Interviewer: The target is the serine recombinase PinR: MSRTFLYARVSTAEQTTDNQLLEVQAAGFTILPRHTITETISGSVPGTERPGFAKLLEKLDEGDTLVVTKLDRLGRNTADVLATVESLAAAKVHVHCLALKGVDLTSASGKLHMTVLAAVAQFERDLLIERTHAGLARAKAEGKKLGRRASLTDEQKAEVRARIAAGATARGLAAEYGVSHPTILKAAQAA

The starting binder is: SPSAARLAAAARRAALLRQARRVKRMMSGLADEEQRREVDELFDEIEDLIRNEEEYDEEDYRRRLRTLRRRLRRLLRRILERASRESQ

Folding the sequences together gives this model.
């Protein structure tokens, strides 16, 4: 007979995990009190660094089932959730998430969810890596002015064109409107 | 600064934009009509941030990226929930 565990997490001691247990029971899972793992810890803490979750992962064995109410119980972000589910699947532990209609993320029916989660996790990782490279390139290009990218309204573009025709410089207009020099030049070229 | 560095940065941005479009297609394929509009809007903003990264200082870029990533995760969860209803 397989064991079914609930992992329930809240962010503050004033919150209670009772609602999560009730939700899981309403979905048809029977969970013994000794298989209900609760903890108060921030969702921003990685799953493997959550003492209660880490202890639960050590107790889970082949054929067991883990139920959570939402994906953020399994990790702090998409990559963490993916890693957790993959490790449990390798251990032949079933993982159900009620927010996803109780789908077993470790099964063939959960494959689509895992494929998209993996793609998003990789994309998020690559976004962070690209910013590191861009930051280095910008530091080397010193002289570029920092600033929020500003755009011109259609009325401002018309005003820029008219003022250039009247003799204003593009650099002067860039300073006045708080936009880059190329933004002014682009507006001047528009018909 | 070296033109080789600028060419490498441009290549990395192009690869990242291709990856963004792949992820957009995967999410759109699972989404209903309303969710597809949300995916389109979100990815327009993500791609704009990637294309124009040099226009932002580091703090502003990181803040905008955090917001967009939070929206991405939230939208992904909603799409996956709907797809679960439709898959057998």
């Amino acid at each position: 007979m397989s064991r079914t565990f609930l992992y329930a997490r809240v962010s503050t001691a004033e919150q209670t995990t009772d609602n999560q247990l009730l939700e899981v029971q309403a979905a048809g899972f029977t969970i013994l009190p000794r298989h209900t793992i609760t903890e108060t810890i921030s969702g921003s803490v990685p799953g493997t660094e959550r003492p209660g979750f880490a202890k639960l992962l050590e107790k889970l064995d082949e054929g067991d089932t883990l139920v959570v109410t939402k994906l953020d119980r399994l990790g702090r972000n998409t990559a963490d959730v993916l890693a957790t589910v993959e490790s449990l699947a390798a251990a032949k532990v079933h993982v159900h998430c009620l927010a996803l209609k109780g789908v077993d993320l470790t099964s063939a029916s959960g494959k689509l969810h895992m494929t998209v989660l993996a793609a998003v996790a990789q994309f998020e990782r690559d976004l962070l890596i690209e910013r590191t490279h861009a930051g280095l390139a910008r530091a080397k290009a010193e002289g570029k002015k920092l600033g929020r990218r500003a755009s011109l309204t259609d009325e401002q573009k018309a005003e820029v064109r008219a003022r250039i025709a009247a003799g204003a410089t593009a650099r002067g207009l860039a300073a006045e409107y708080g936009v880059s020099h190329p933004t002014i030049l682009k507006a001047a070229q528009a018909a | 600064s070296p033109s080789a560095a600028r060419l490498a940065a441009a290549a990395r941005r192009a690869a990242l934009l291709r990856q963004a479009r792949r992820v957009k297609r995967m999410m759109s394929g699972l989404a209903d009509e309303e969710q597809r509009r949300e995916v389109d809007e979100l990815f327009d903003e993500i791609e704009d941030l990637i294309r124009n990264e040099e226009e932002y200082d580091e703090e502003d870029y990181r803040r905008r990226l955090r917001t967009l990533r939070r929206r991405l995760r939230r939208l992904l969860r909603r799409i996956l929930e709907r797809a679960s209803r439709e898959s057998q």

Designer: Every structure and binding outcome here is a computed prediction, not a measurement.

Interviewer: The first trial changes binder aspartate 57 to glycine. What happens?

Designer: This loop aspartate grazes target Arg138. Predicted affinity is unchanged, so the starting design remains the reference, the best so far. Glycine brushes target Arg131, and binder Tyr56 loses its backbone hydrogen bond to Arg138, which appears dispensable.

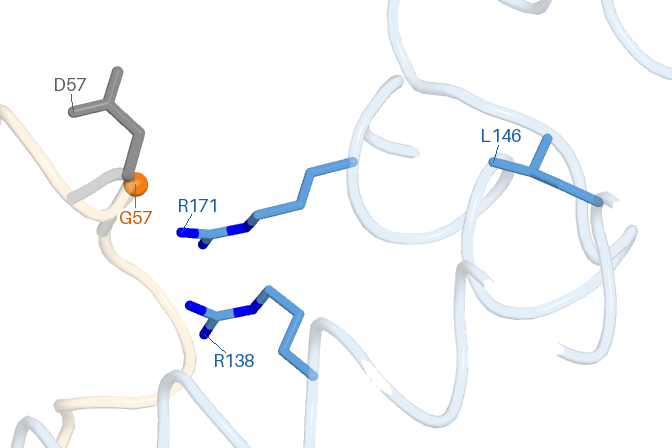
Aspartate 57 to glycine, old side chain gray and new orange, with target Arg138, Leu146 and Arg171 in blue. Only one of the repeated predictions is pictured each time, with dashes for its possible hydrogen bonds; a bond that most other predictions lack is treated as absent in the text.

Interviewer: What about glutamate 55 to aspartate with aspartate 57 to glutamate?

Designer: Glu55, in helix 2, has no lasting target contact, while Asp57 skims target Arg138. The pair is predicted to bind about as well. Both replacements keep the charge and remain peripheral, which may explain why.

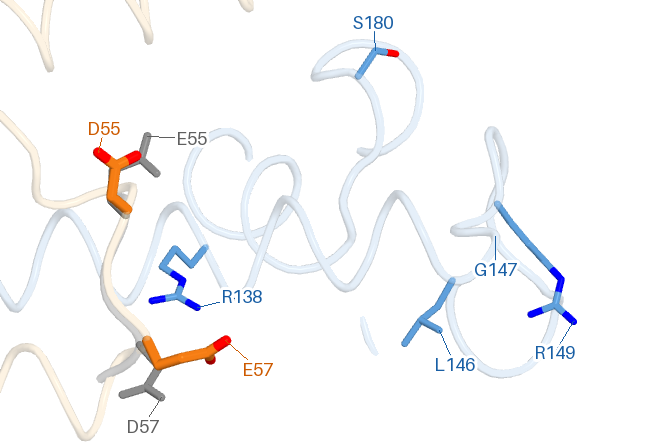
Glutamate 55 to aspartate and aspartate 57 to glutamate, with target Arg138, Leu146 and Arg149.

Interviewer: And serine 84 to alanine?

Designer: This helix 3 serine rests against target Leu100 and Lys101 and hydrogen-bonds to His113. Predicted affinity holds steady. Alanine only brushes target Leu100, Val103 and His113, so the hydroxyl seems unnecessary.

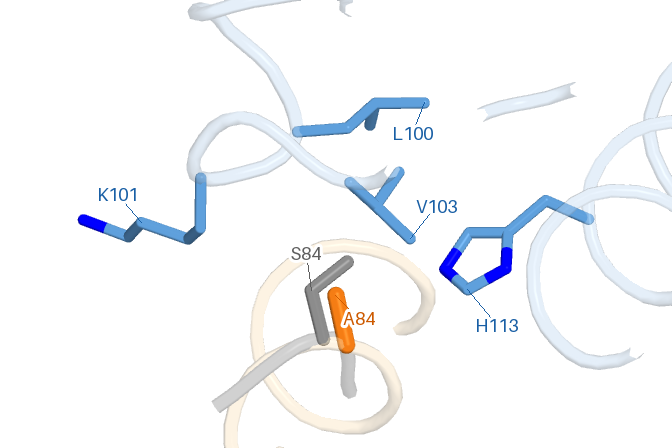
Serine 84 to alanine, with target Leu100, Lys101, Val103 and His113.

Interviewer: How does leucine 30 to valine fare?

Designer: Leu30, in helix 1, lies against target Leu112. There is no real change in predicted binding. Valine still reaches Leu112, so a smaller hydrophobic side chain apparently suffices.

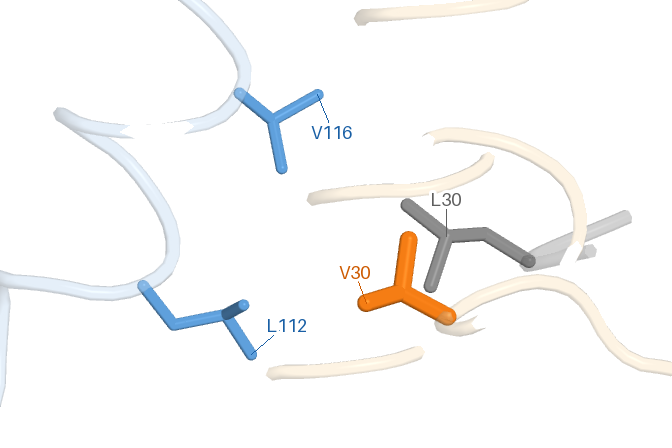
Leucine 30 to valine, with target Leu112 and Val116.

Interviewer: What of leucine 30 to glutamine with tyrosine 61 to arginine?

Designer: Leu30 meets target Leu112, and Tyr61, in helix 3, meets target Arg131. Predicted affinity stays level. Both replacements keep those partners, though Arg61 brings two positive charges together. The binder shifts and its Glu54 forms a salt bridge with target Arg138, possibly offsetting the repulsion.

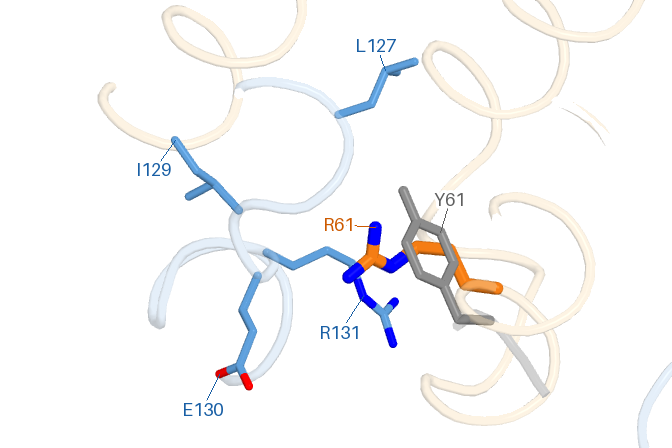
Tyrosine 61 to arginine, with target Leu127, Ile129, Glu130 and Arg131.

Interviewer: What does serine 84 to arginine do?

Designer: The serine contacts target Leu100, Lys101 and His113. This variant is predicted to bind much like the reference. Arginine merely grazes His113, again suggesting that the serine's contacts contribute little.

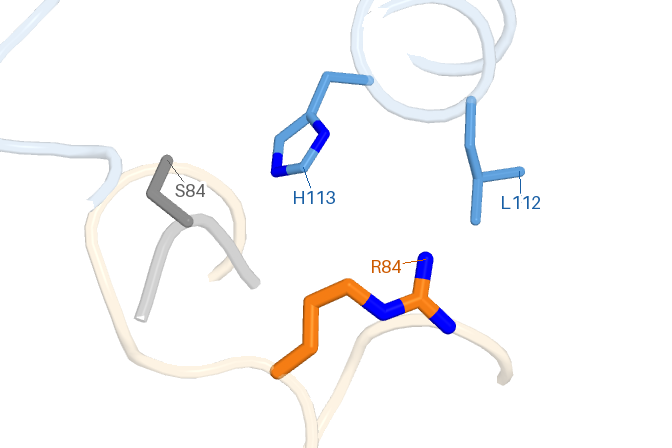
Serine 84 to arginine, with target Leu112 and His113 and the old binder overlaid on the new pose.

Interviewer: And aspartate 60 to glycine?

Designer: Asp60, in helix 3, has no regular target partner. Predicted affinity is about the same. Glycine has none either, and although it can destabilize helices, no cost is apparent.

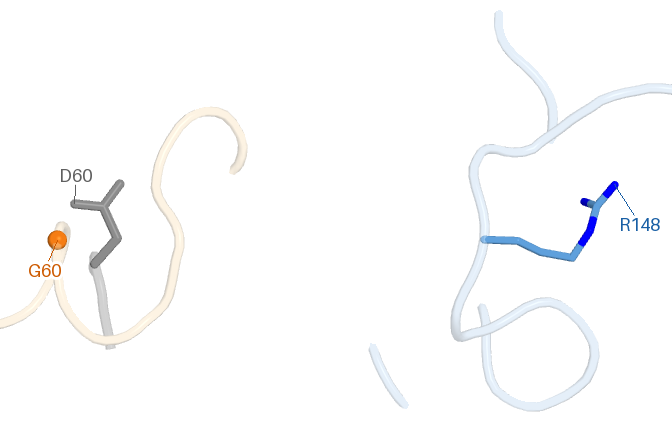
Aspartate 60 to glycine, with target Arg148.

Interviewer: What about serine 1 to glutamate?

Designer: This terminal serine makes no sustained target contact. The substitution is neutral for predicted binding. Glutamate finds no partner either, probably being too far away.

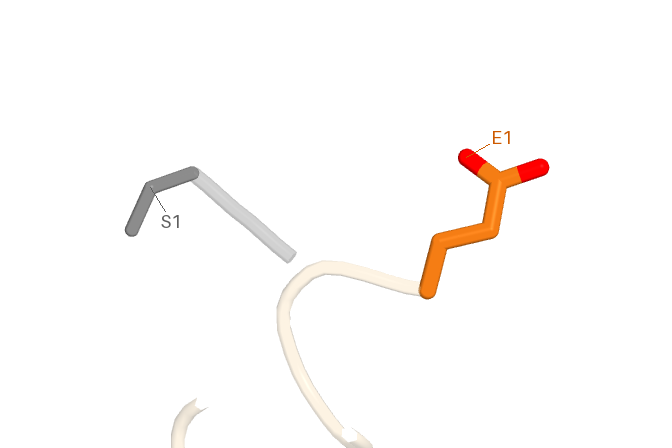
Serine 1 to glutamate, with the old binder overlaid on the new pose and no target residue nearby.

Interviewer: How about glutamate 58 to aspartate with leucine 80 to threonine?

Designer: Both sit in helix 3, Glu58 forming salt bridges with target Arg131 and Arg138, and Leu80 touching target His113 and Leu117. Predicted affinity hardly moves. Aspartate keeps both bridges, while threonine loses Leu117. New contacts from binder Val23 and Met27 to target Val120 may compensate.

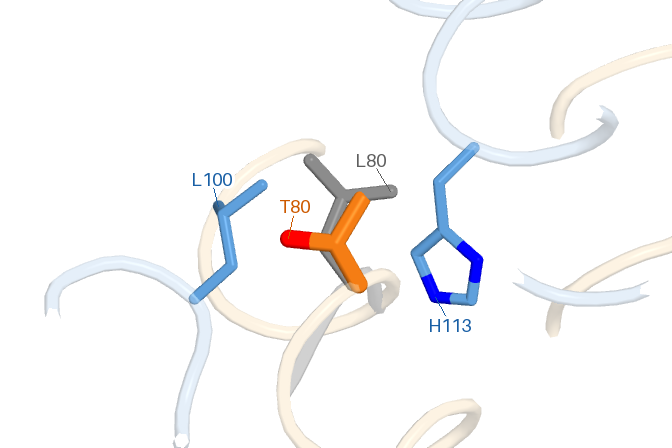
Leucine 80 to threonine, with target Leu100 and His113 and the old binder overlaid on the new pose.

Interviewer: What follows from arginine 12 to glutamine?

Designer: Arg12, in helix 1, forms a salt bridge with target Glu130 and leans on His133. The design is predicted to bind similarly. Glutamine touches both and hydrogen-bonds to His133, perhaps making up for the lost charge pair.

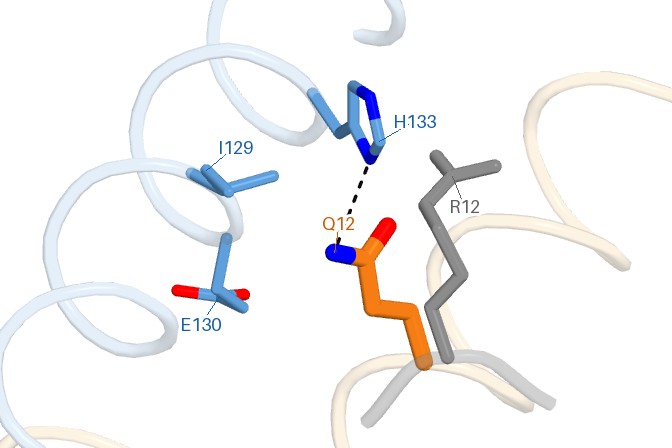
Arginine 12 to glutamine, with target Ile129, Glu130 and His133.

Interviewer: And leucine 16 to methionine?

Designer: This helix 1 leucine nestles among target Phe123, Asp126, Leu127 and Glu130. Predicted affinity neither rises nor falls appreciably. Methionine keeps the same neighbors, plausibly because it is similarly sized and hydrophobic.

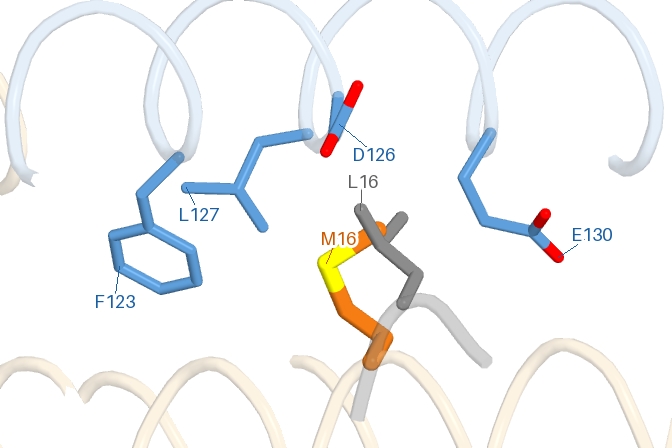
Leucine 16 to methionine, with target Phe123, Asp126, Leu127 and Glu130.

Interviewer: What about phenylalanine 43 to methionine with glutamate 53 to tyrosine?

Designer: In helix 2, Phe43 touches target Phe123, while Glu53 touches target Ala134 and sits near the like-charged Glu130. Predicted binding is comparable, so the starting design is still the reference. Methionine retains Phe123, and tyrosine hydrogen-bonds to target Arg138. Binder Tyr56 and Glu58 lose their bonds to that arginine, so gains and losses may cancel.

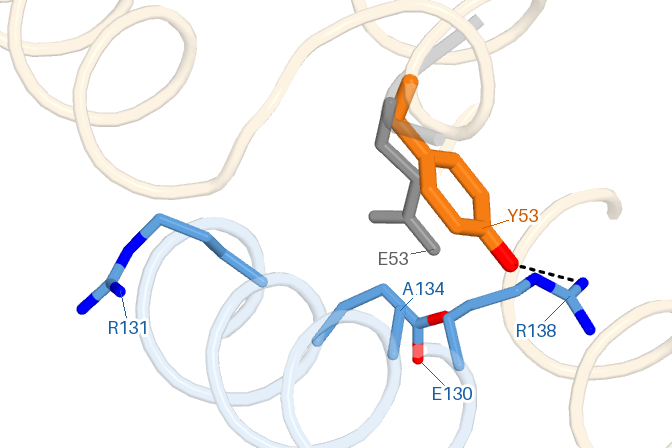
Glutamate 53 to tyrosine, with target Glu130, Arg131, Ala134 and Arg138.

Interviewer: How does arginine 73 to glutamate fare?

Designer: Arg73, in helix 3, forms a salt bridge with target Glu124. Predicted affinity rises sharply, and this design becomes the reference. Glutamate touches target Asn77 and hydrogen-bonds to both the backbone and side chain of Thr78, while staying near the negative Glu124. The binder shifts, and its Arg12 trades the bridge with target Glu130 for a hydrogen bond to the backbone of Ile129. Unlike arginine, a carboxylate can accept hydrogen bonds, and that, together with the new pose, probably outweighs the repulsion.

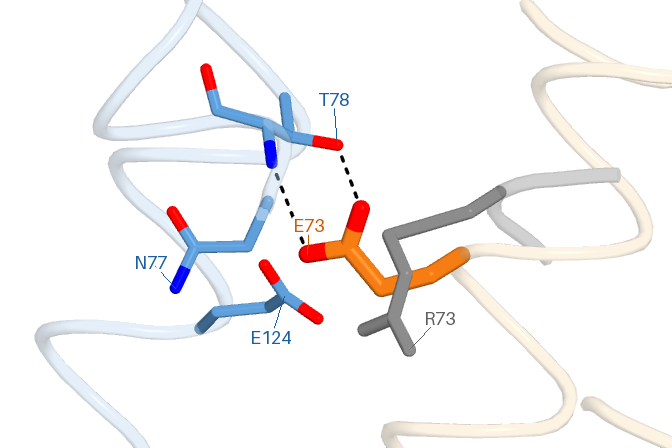
Arginine 73 to glutamate, with target Asn77, Thr78 and Glu124.

Interviewer: On that reference, what does asparagine 52 to tyrosine do?

Designer: Asn52, in helix 2, has no persistent target contact. Predicted affinity is essentially unchanged, and the substitution is not kept. Tyrosine reaches target His181, but this outlying contact seems to add little.

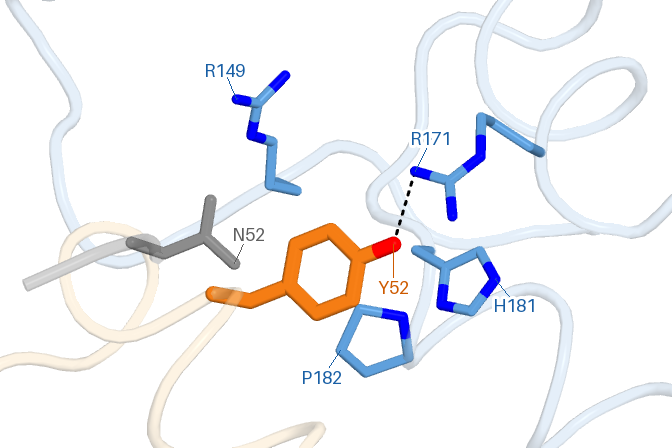
Asparagine 52 to tyrosine, with target Arg149, Arg171, His181 and Pro182.

Interviewer: And leucine 65 to valine with arginine 77 to tyrosine?

Designer: In helix 3, Leu65 touches target Leu127 and Arg77 touches target Asp72. The pair is predicted to bind better, and both join Glu73 in the reference. Valine contacts target Leu127 and Leu128, while tyrosine lies against target Leu71 and hydrogen-bonds to Thr78. A ring bearing a hydroxyl may suit that partly hydrophobic, partly polar patch, but neither substitution can be credited alone.

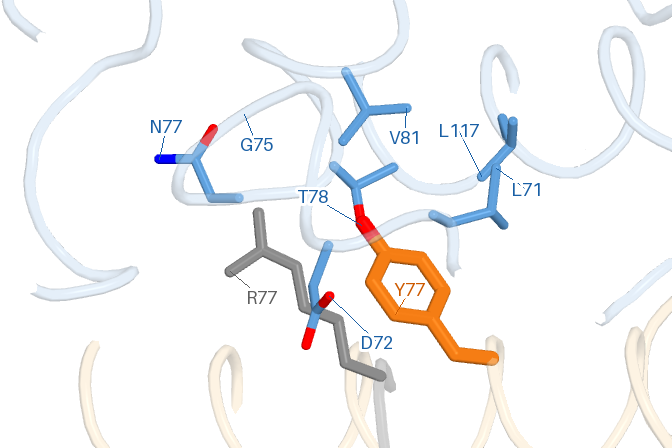
Arginine 77 to tyrosine, with target Leu71, Asp72, Thr78 and Val81.

Interviewer: What about glutamate 73 to aspartate?

Designer: Glu73 touches target Asn77, Thr78 and Glu124, and hydrogen-bonds to the Thr78 backbone. Predicted affinity rises, making this the reference. Aspartate bonds to both the backbone and side chain of Thr78, still near Glu124. The shorter side chain may hold those bonds more steadily, though glutamate can make both too, so the contacts don't fully explain the gain.

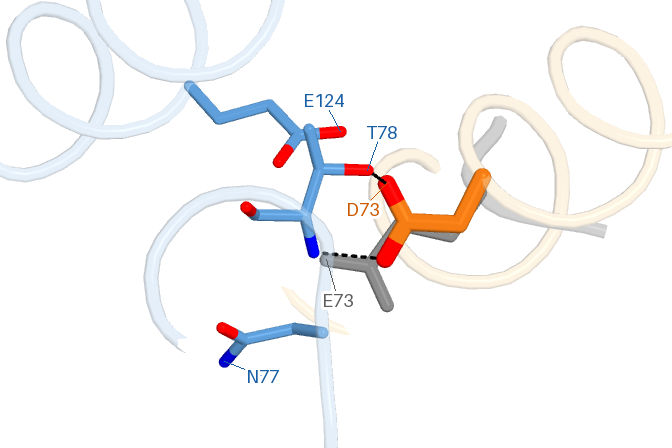
Glutamate 73 to aspartate, with target Asn77, Thr78 and Glu124.

Interviewer: Which design is best overall?

Designer: The one carrying Val65, Asp73 and Tyr77, which is predicted to bind far better than the start, with a confidently modelled interface: SPSAARLAAAARRAALLRQARRVKRMMSGLADEEQRREVDELFDEIEDLIRNEEEYDEEDYRRRVRTLRRRLDRLLYRILERASRESQ

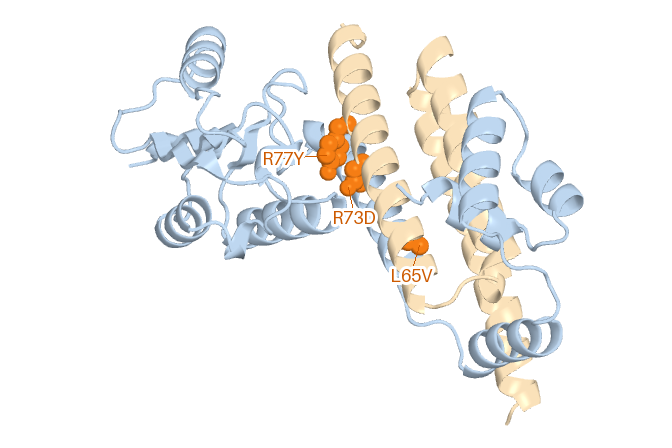
The final complex, target pale blue and binder pale orange, with side chains that differ from the start as orange spheres.

Interviewer: What does this target want from a binder?

Designer: The predictions most clearly favor an acidic side chain at binder position 73 that hydrogen-bonds to target Thr78, with aspartate ahead of glutamate. They also favor valine at 65 together with tyrosine at 77, which engages the same threonine.

In the modelled core, binder Leu16, Ala20, Val23, Ile46, Ile50, Val65, Leu72 and Leu76 cover target Val120, Phe123, Leu127 and Leu128. That suggests keeping those positions hydrophobic, though polar replacements there are untested. Around them, binder Gln19 hydrogen-bonds to target Asp126, and binder Glu54, Glu58 and Arg69 pair with target Arg138, Arg131 and Glu124, respectively.

The predictions argue against arginine at 73, despite its attractive salt bridge. They offer little reward for the substitutions tried at the amino terminus, around the loop, or at positions 30 and 84. Here they favor hydrogen bonding to target Thr78, even at the price of a nearby like charge.